Editing a nanobody against a DUF3630 family protein

The site on this DUF3630 family protein from Chitinophagaceae posed a mixed chemical problem. Aromatic side chains lay among polar helix residues and charged strand residues, so a binder had to cover greasy surface without stranding a charge or a hydrogen-bonding group. All the structures and binding outcomes here came from computation, and none from experiment.

The target sequence: MRPNDYNTNTTIIDDNATLQQFYGLTNELSRIRKVRFTSKHDEIDNIEWNFKYRGYPLSLNYSIYSGVTLTPQNSKDAKVVIELAGKLKSKTAHQ

The starting nanobody: EVQLVESGGGVVQPGGSLRLSCVASRIPVGGREMAWYRQTPGNQRDWLATIMLGNVTLYADSVKGRFTVSRDNAKNTVYLQMNSLRPEDTALYYCRDDLGVYWGQGTLVTVSS

Predicted complex (target, then binder):
Amino acid sequence: MRPNDYNTNTTIIDDNATLQQFYGLTNELSRIRKVRFTSKHDEIDNIEWNFKYRGYPLSLNYSIYSGVTLTPQNSKDAKVVIELAGKLKSKTAHQ
Amino acid sequence: EVQLVESGGGVVQPGGSLRLSCVASRIPVGGREMAWYRQTPGNQRDWLATIMLGNVTLYADSVKGRFTVSRDNAKNTVYLQMNSLRPEDTALYYCRDDLGVYWGQGTLVTVSS
Repeated sequence: MRPNDYNTNTTIIDDNATLQQFYGLTNELSRIRKVRFTSKHDEIDNIEWNFKYRGYPLSLNYSIYSGVTLTPQNSKDAKVVIELAGKLKSKTAHQ
Repeated sequence: EVQLVESGGGVVQPGGSLRLSCVASRIPVGGREMAWYRQTPGNQRDWLATIMLGNVTLYADSVKGRFTVSRDNAKNTVYLQMNSLRPEDTALYYCRDDLGVYWGQGTLVTVSS
């Protein structure tokens, strides 16, 4: 099955982020109410933080190719992702 | 060169406790996001806990409530307090500077009855 370059459930947070900026976003995510981290997968070219936001399971992903994205683990939760993405983008410190 | 040296591992019975230490050189642990991982033979390293700037702590669900990460900036040391240990906690435990991608050598924890 060919990977789909467009994922309607995935929201781009910062498509030009560095690793340092990704961990900065993780810190900001940890300060948002009702966020609880659950697991992390760390590979050479990507990092996946799994967490629950208001009980909904989501993932914050870093890729050296695509930057930082936010994805629901359940496709029906796309509206929750959009809400949280708005909070993250409004809190992002820029250069 | 950056070095991370873990210690405090050993053999403990189920229900017991251990405190692991990670002494860092050439990086200030207070200015870094420091993490603990563990690895069993044939498996990838599993994330356990992270201590972030501002002393915000994050835990994997598998250890939440049993393990506590902390640091002492004056000693440039990160700690992992492990309580209520179980046989499945048997592993090689690593300290890591996640941003710098530096690993320690590991300290072995064996939990056996």

Residues are numbered sequentially along each chain, without an antibody numbering scheme. At the start, the binder's Met52, Asp98 and Leu99 lay against a target helix, while its Trp47 and Leu58 rested on the strands. A script chose the edits, always building on the best design so far, the parent sequence.

With R96Y and L99F, the first design was predicted to bind much less strongly. The binder's Arg96 had formed a salt bridge with the target's Asp42, and Leu99 had packed against target Leu19 and Gln20. Tyrosine could not keep that charge pair, and phenylalanine added bulk, but no reliable pose emerged to show which mattered.

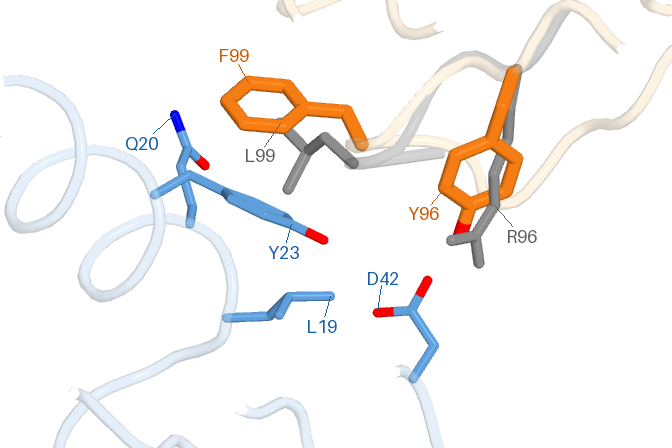
R96Y and L99F near target Leu19, Gln20, Tyr23 and Asp42, with old side chains gray, new ones orange and target residues blue. Here and below, any dashes link polar atoms that lie close in one sampled model; the text counts only contacts that most of the models share.

When Y59T and D98F were introduced, predicted binding was greatly weakened. The binder's Tyr59 had only grazed the strands, but Asp98 had touched target Tyr23 and paired with Lys40. Phenylalanine removed that charge, and the model could not place the binder with confidence.

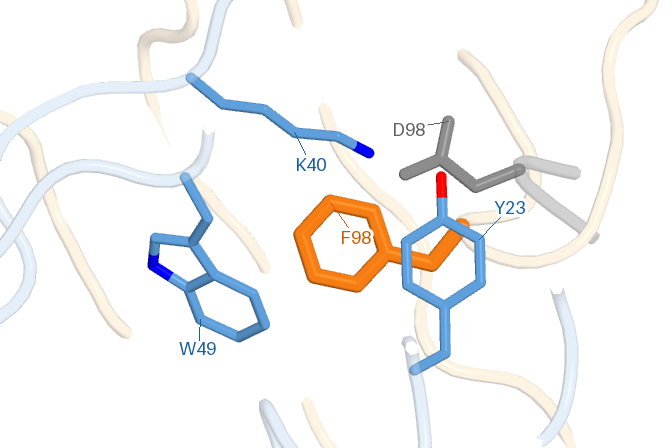
D98F near target Tyr23, Lys40 and Trp49.

Swapping in Y59M with D98F gave a far weaker predicted binder, again without a dependable pose. The shared D98F was a suspect, although both designs also removed the ring of the binder's Tyr59.

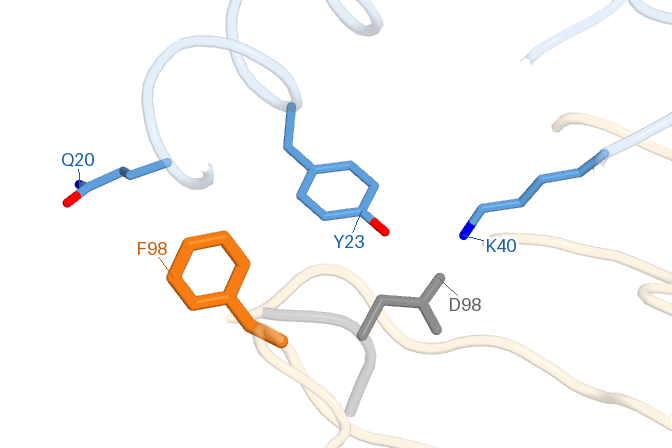
D98F, overlaid on the earlier pose, near target Gln20, Tyr23 and Lys40.

Once Y59I and L99T were made, the modelled interaction was undermined, though less severely. Threonine offered less hydrocarbon than leucine to the target's Leu19 and Gln20, which may have hurt, but the pose was too uncertain to tell.

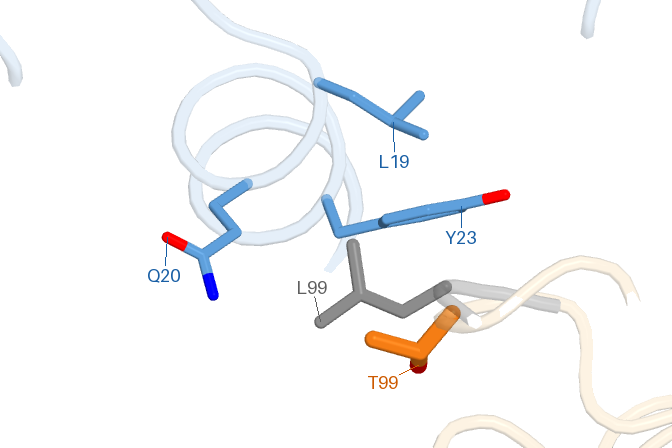
L99T near target Leu19, Gln20 and Tyr23.

Edited by T50I, M52N and L53R, the binder was expected to bind much less strongly, and its placement was unresolved. Its Thr50 and Leu53 had made only glancing contact, whereas Met52 had lain on target Thr26 and Asn27. A short, polar asparagine plausibly covered that patch poorly.

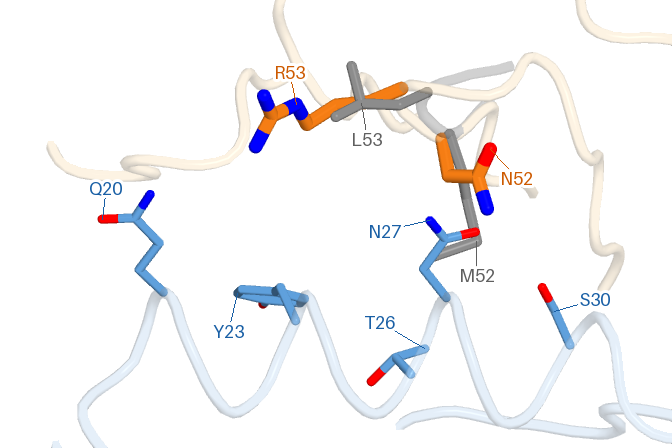
M52N and L53R, overlaid on the earlier pose, near target Thr26, Asn27 and Ser30.

Introducing M52F and L58E sharply weakened predicted binding and left no trustworthy pose. The binder's Leu58 had sat on the target's Phe37 and Trp49, where burying a carboxylate would probably be costly. The effect of the ring at 52 could not be separated out.

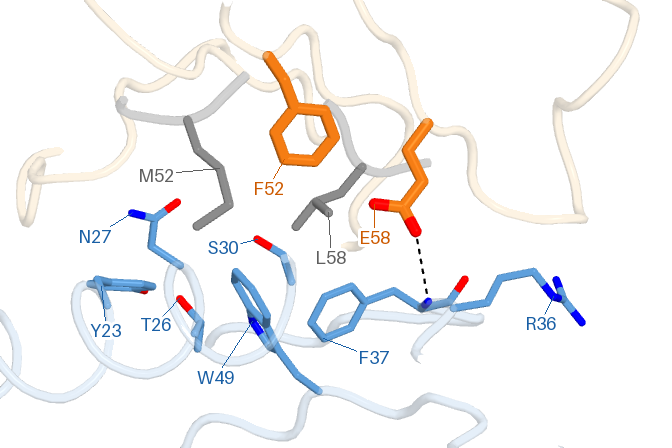
M52F and L58E near target Thr26, Asn27, Phe37 and Trp49.

With T50K and L99N swapped in, the binder ended up far weaker in the prediction, with no settled position. Lysine brought a charge to a site that had brushed target Trp49, and asparagine replaced the leucine beside target Leu19. Either could have been a poor match for nonpolar surface.

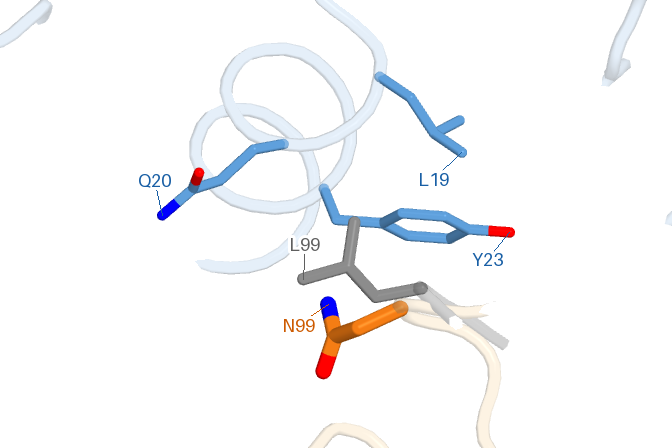
L99N, overlaid on the earlier pose, near target Leu19, Gln20 and Tyr23.

After L53Y and L99H, the computed interaction was badly undermined and the pose was uncertain. The binder's Leu99 had now given way to aromatic and polar residues without success, suggesting that its aliphatic shape suited the helix, though it was never edited alone.

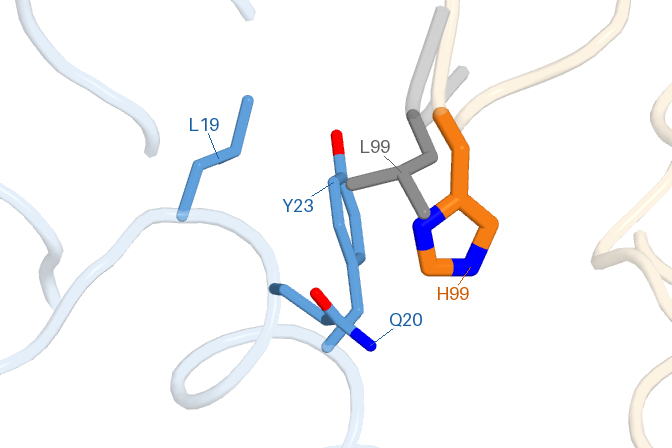
L99H near target Leu19, Gln20 and Tyr23.

The design carrying M52Y and L58I was predicted to bind much less strongly, with no credible pose. Isoleucine kept the binder's position 58 greasy but branched closer to the backbone, perhaps fitting target Phe37 and Trp49 less well. Tyrosine also added a hydroxyl to accommodate beside the helix.

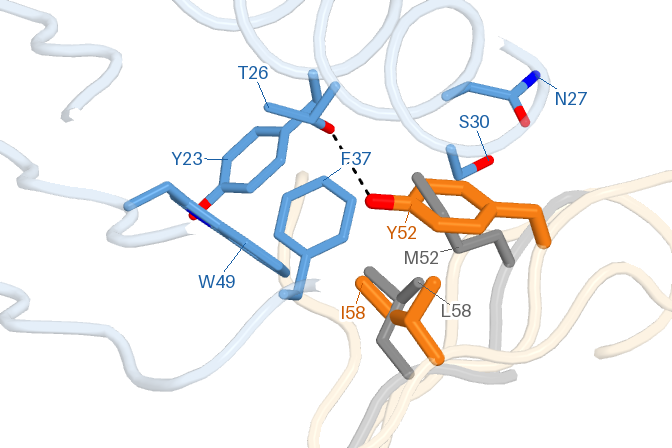
M52Y and L58I near target Thr26, Asn27, Phe37 and Trp49.

When E33Q and L53F were introduced, predicted binding improved, and this became the parent sequence. The binder's Glu33 had hardly reached the helix, but Gln33 packed on target Tyr23 and hydrogen bonded to its backbone and to Thr26. An amide can donate hydrogen bonds where a carboxylate cannot, which may explain the gain, although L53F came with it. Phe53, like the leucine before it, only skimmed target Asn27.

Elsewhere, the binder's Tyr37 gained a hydrogen bond to target Asp42, and Thr50 settled on target Trp49. The salt bridge from Asp98 to target Lys40 disappeared, so it was apparently dispensable.

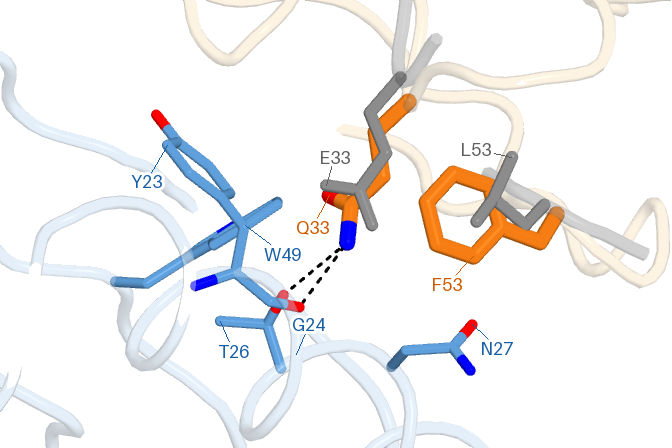
E33Q and L53F near target Tyr23, Thr26, Asn27 and Trp49.

Swapping L58V and D98F into this new parent produced a weaker predicted binder. The shorter Val58 kept target Phe37 but lost Trp49, while Phe98 packed on target Tyr23 just as aspartate had. The binder's Met52 traded target Thr26 for Trp49, and Leu99 lost target Gln20. Reduced reach at 58 was a plausible cause.

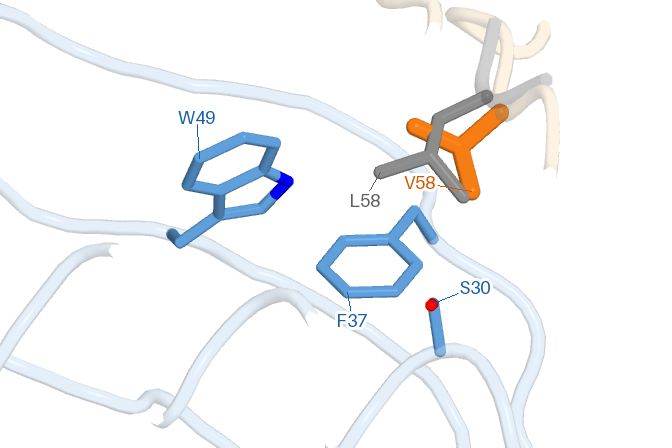
L58V near target Ser30, Phe37 and Trp49.

Once M52F and G54R were made, the modelled interaction was strengthened, and both edits were carried forward. Met52 had lain along target Thr26, Asn27 and Ser30. In a shifted pose, Phe52 kept Ser30 and reached Phe37 and Trp49, joining the target's aromatic patch. The binder's Phe53 now met target Arg31, and Gln33 moved its backbone hydrogen bond from Tyr23 to Asn27.

Arg54 made no lasting contact, so the ring seemed the likelier contributor. Its earlier poor showing alongside L58E may have reflected that glutamate or the different parent.

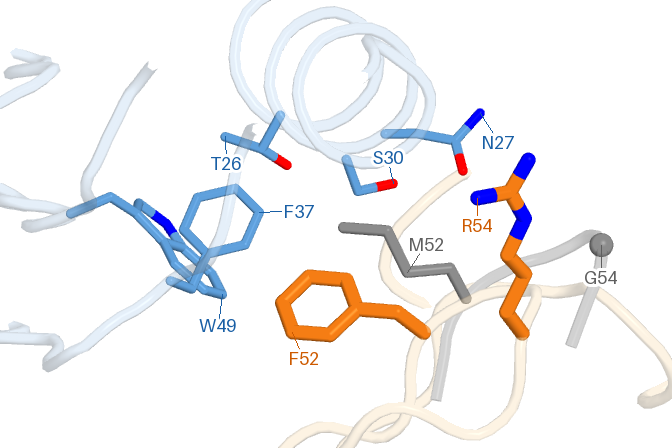
M52F and G54R near target Ser30, Phe37 and Trp49.

With F52Y, F53W and L58Y, the binder was expected to bind far less strongly, and it could not be placed reliably. All were enlargements at positions already touching the target, with Leu58 by now spanning target Phe37, Thr38, Ser39 and Trp49. Crowding was a reasonable guess.

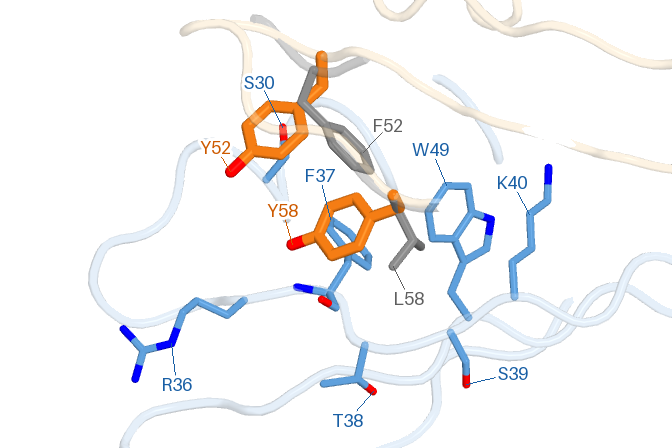
F52Y and L58Y, overlaid on the earlier pose, near target Ser30, Phe37 and Trp49.

Introducing L58Y and D98E greatly weakened predicted binding, again leaving the pose in doubt. Tyrosine may have been too large for the leucine's seat on the strands, while glutamate kept the charge beside target Tyr23 but lengthened the side chain.

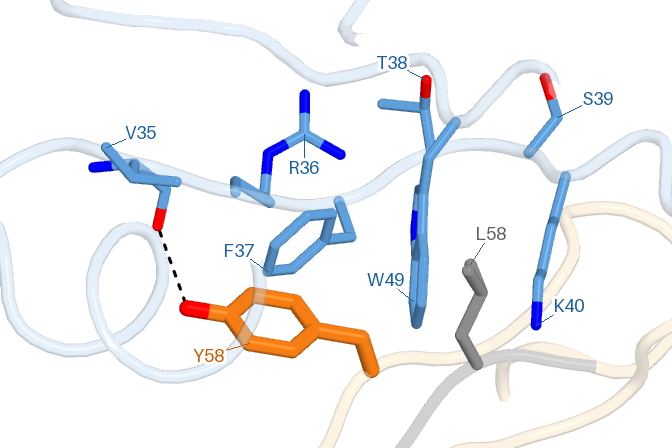
L58Y near target Phe37, Thr38, Ser39 and Trp49.

Swapping in F52Q, L58D and D98Y left a much weaker predicted binder with no convincing pose. Both Phe52 and Leu58, which had covered target Phe37 and Trp49, became polar, probably sacrificing hydrophobic burial. The role of the tyrosine at 98 remained unclear.

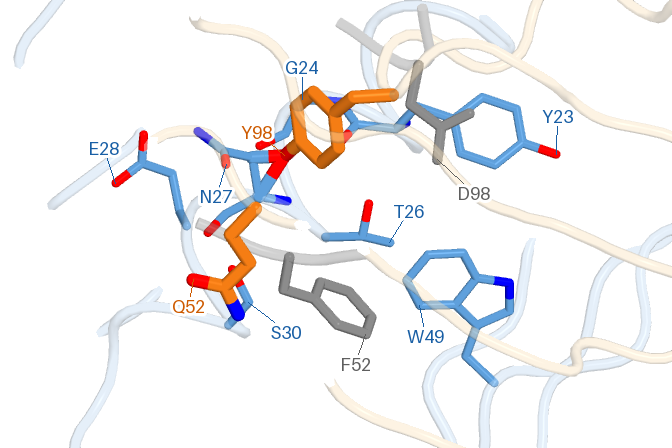
F52Q and D98Y near target Tyr23, Ser30 and Trp49.

After Q33E and R96Y, the computed interaction was severely undermined, and no firm pose was found. Restoring glutamate removed the donor for the hydrogen bond to the backbone of target Asn27, consistent with a preference for the amide. However, Arg96, which now packed on target Tyr23, was lost too.

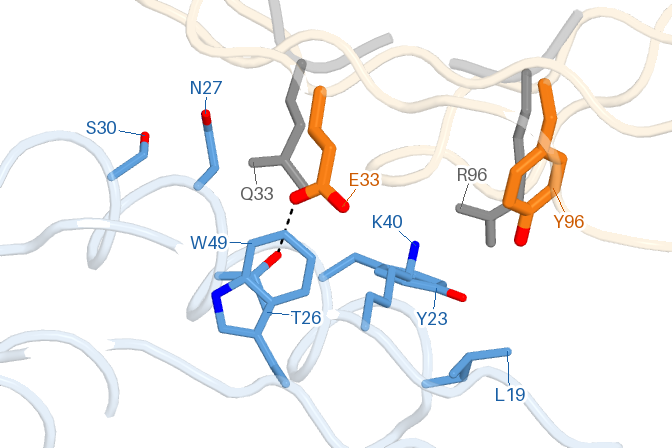
Q33E and R96Y near target Tyr23, Thr26 and Asn27.

Edited by Q33S and L58M, the binder was predicted to bind much less strongly, in a shifted pose. Ser33, apparently too short, lost the hydrogen bonds to target Thr26 and Asn27. Met58 kept target Phe37 but left Thr38, Ser39 and Trp49 for Ser30 and Arg36. The binder's Thr50 also came off target Trp49, and Arg96 off Tyr23.

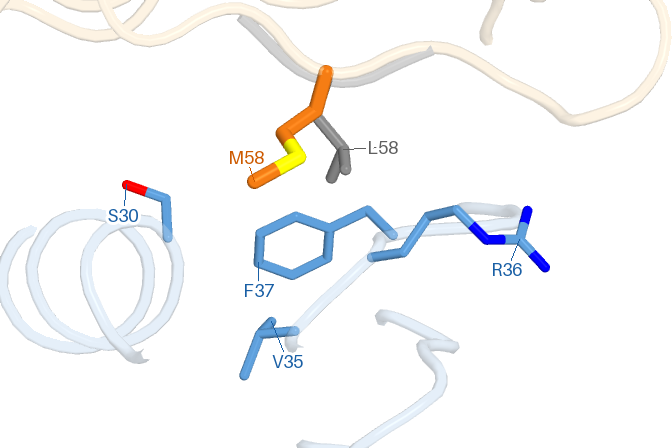
L58M, with the old binder overlaid on the new pose, near target Ser30, Arg36 and Phe37.

When P28T, G30R and N55D were introduced, predicted binding improved, and the edits were kept. None of these binder positions touched the target steadily before or after, so the contacts did not explain the gain. Replacing proline and glycine might have changed the shape of CDR1.

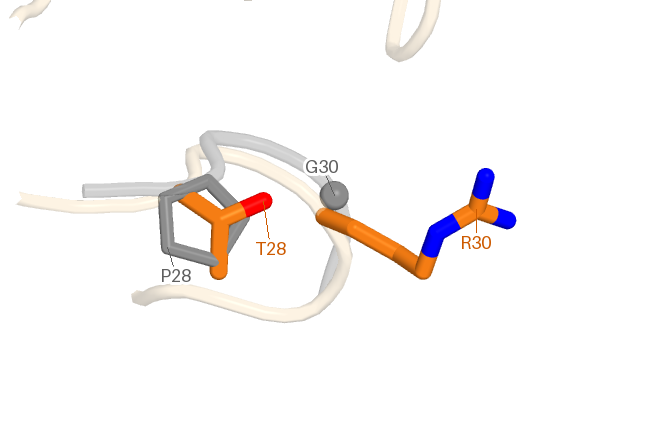
P28T and G30R, with no target residue close enough to draw.

That design was the best overall, predicted to bind far more strongly than the start and with a confidently modelled interface. It carried P28T, G30R, E33Q, M52F, L53F, G54R and N55D.

Its sequence: EVQLVESGGGVVQPGGSLRLSCVASRITVRGRQMAWYRQTPGNQRDWLATIFFRDVTLYADSVKGRFTVSRDNAKNTVYLQMNSLRPEDTALYYCRDDLGVYWGQGTLVTVSS

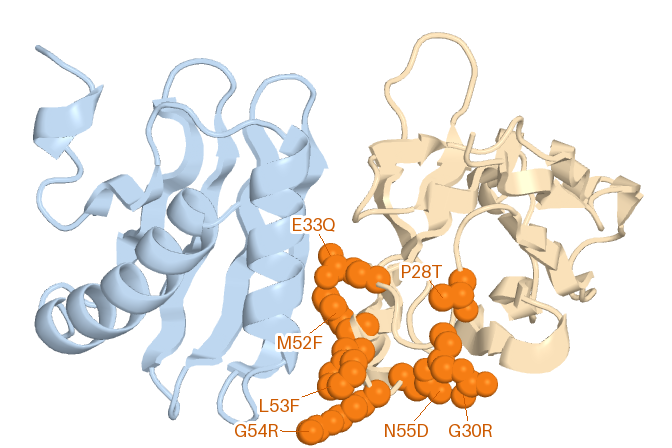
The whole final complex, with the target pale blue, the binder pale orange and side chains that differ from the start as orange spheres.

For this target, the predictions favored a hydrophobic center, with binder Phe52 and Leu58 on target Phe37 and Trp49, Thr50 beside Trp49 and Phe53 on Arg31. Along the helix, they favored an amide at binder position 33, long enough to hydrogen bond to target Thr26 and the Asn27 backbone. Binder Arg96 and Asp98 packed on target Tyr23, while Leu99 and Val101 met the stretch around Gln20. In the framework, Tyr37 and Gln44 supplied hydrogen bonds around target Lys40, Asp42 and Ile44, and Trp47 packed on Lys40.

The predictions disfavored designs with polar residues or tyrosine at binder position 52, glutamate or serine at 33, or any tested replacement of Leu58, Tyr59, Arg96, Asp98 or Leu99. Because edits always came in groups, these preferences were inferences from combinations, and none was established for a single residue.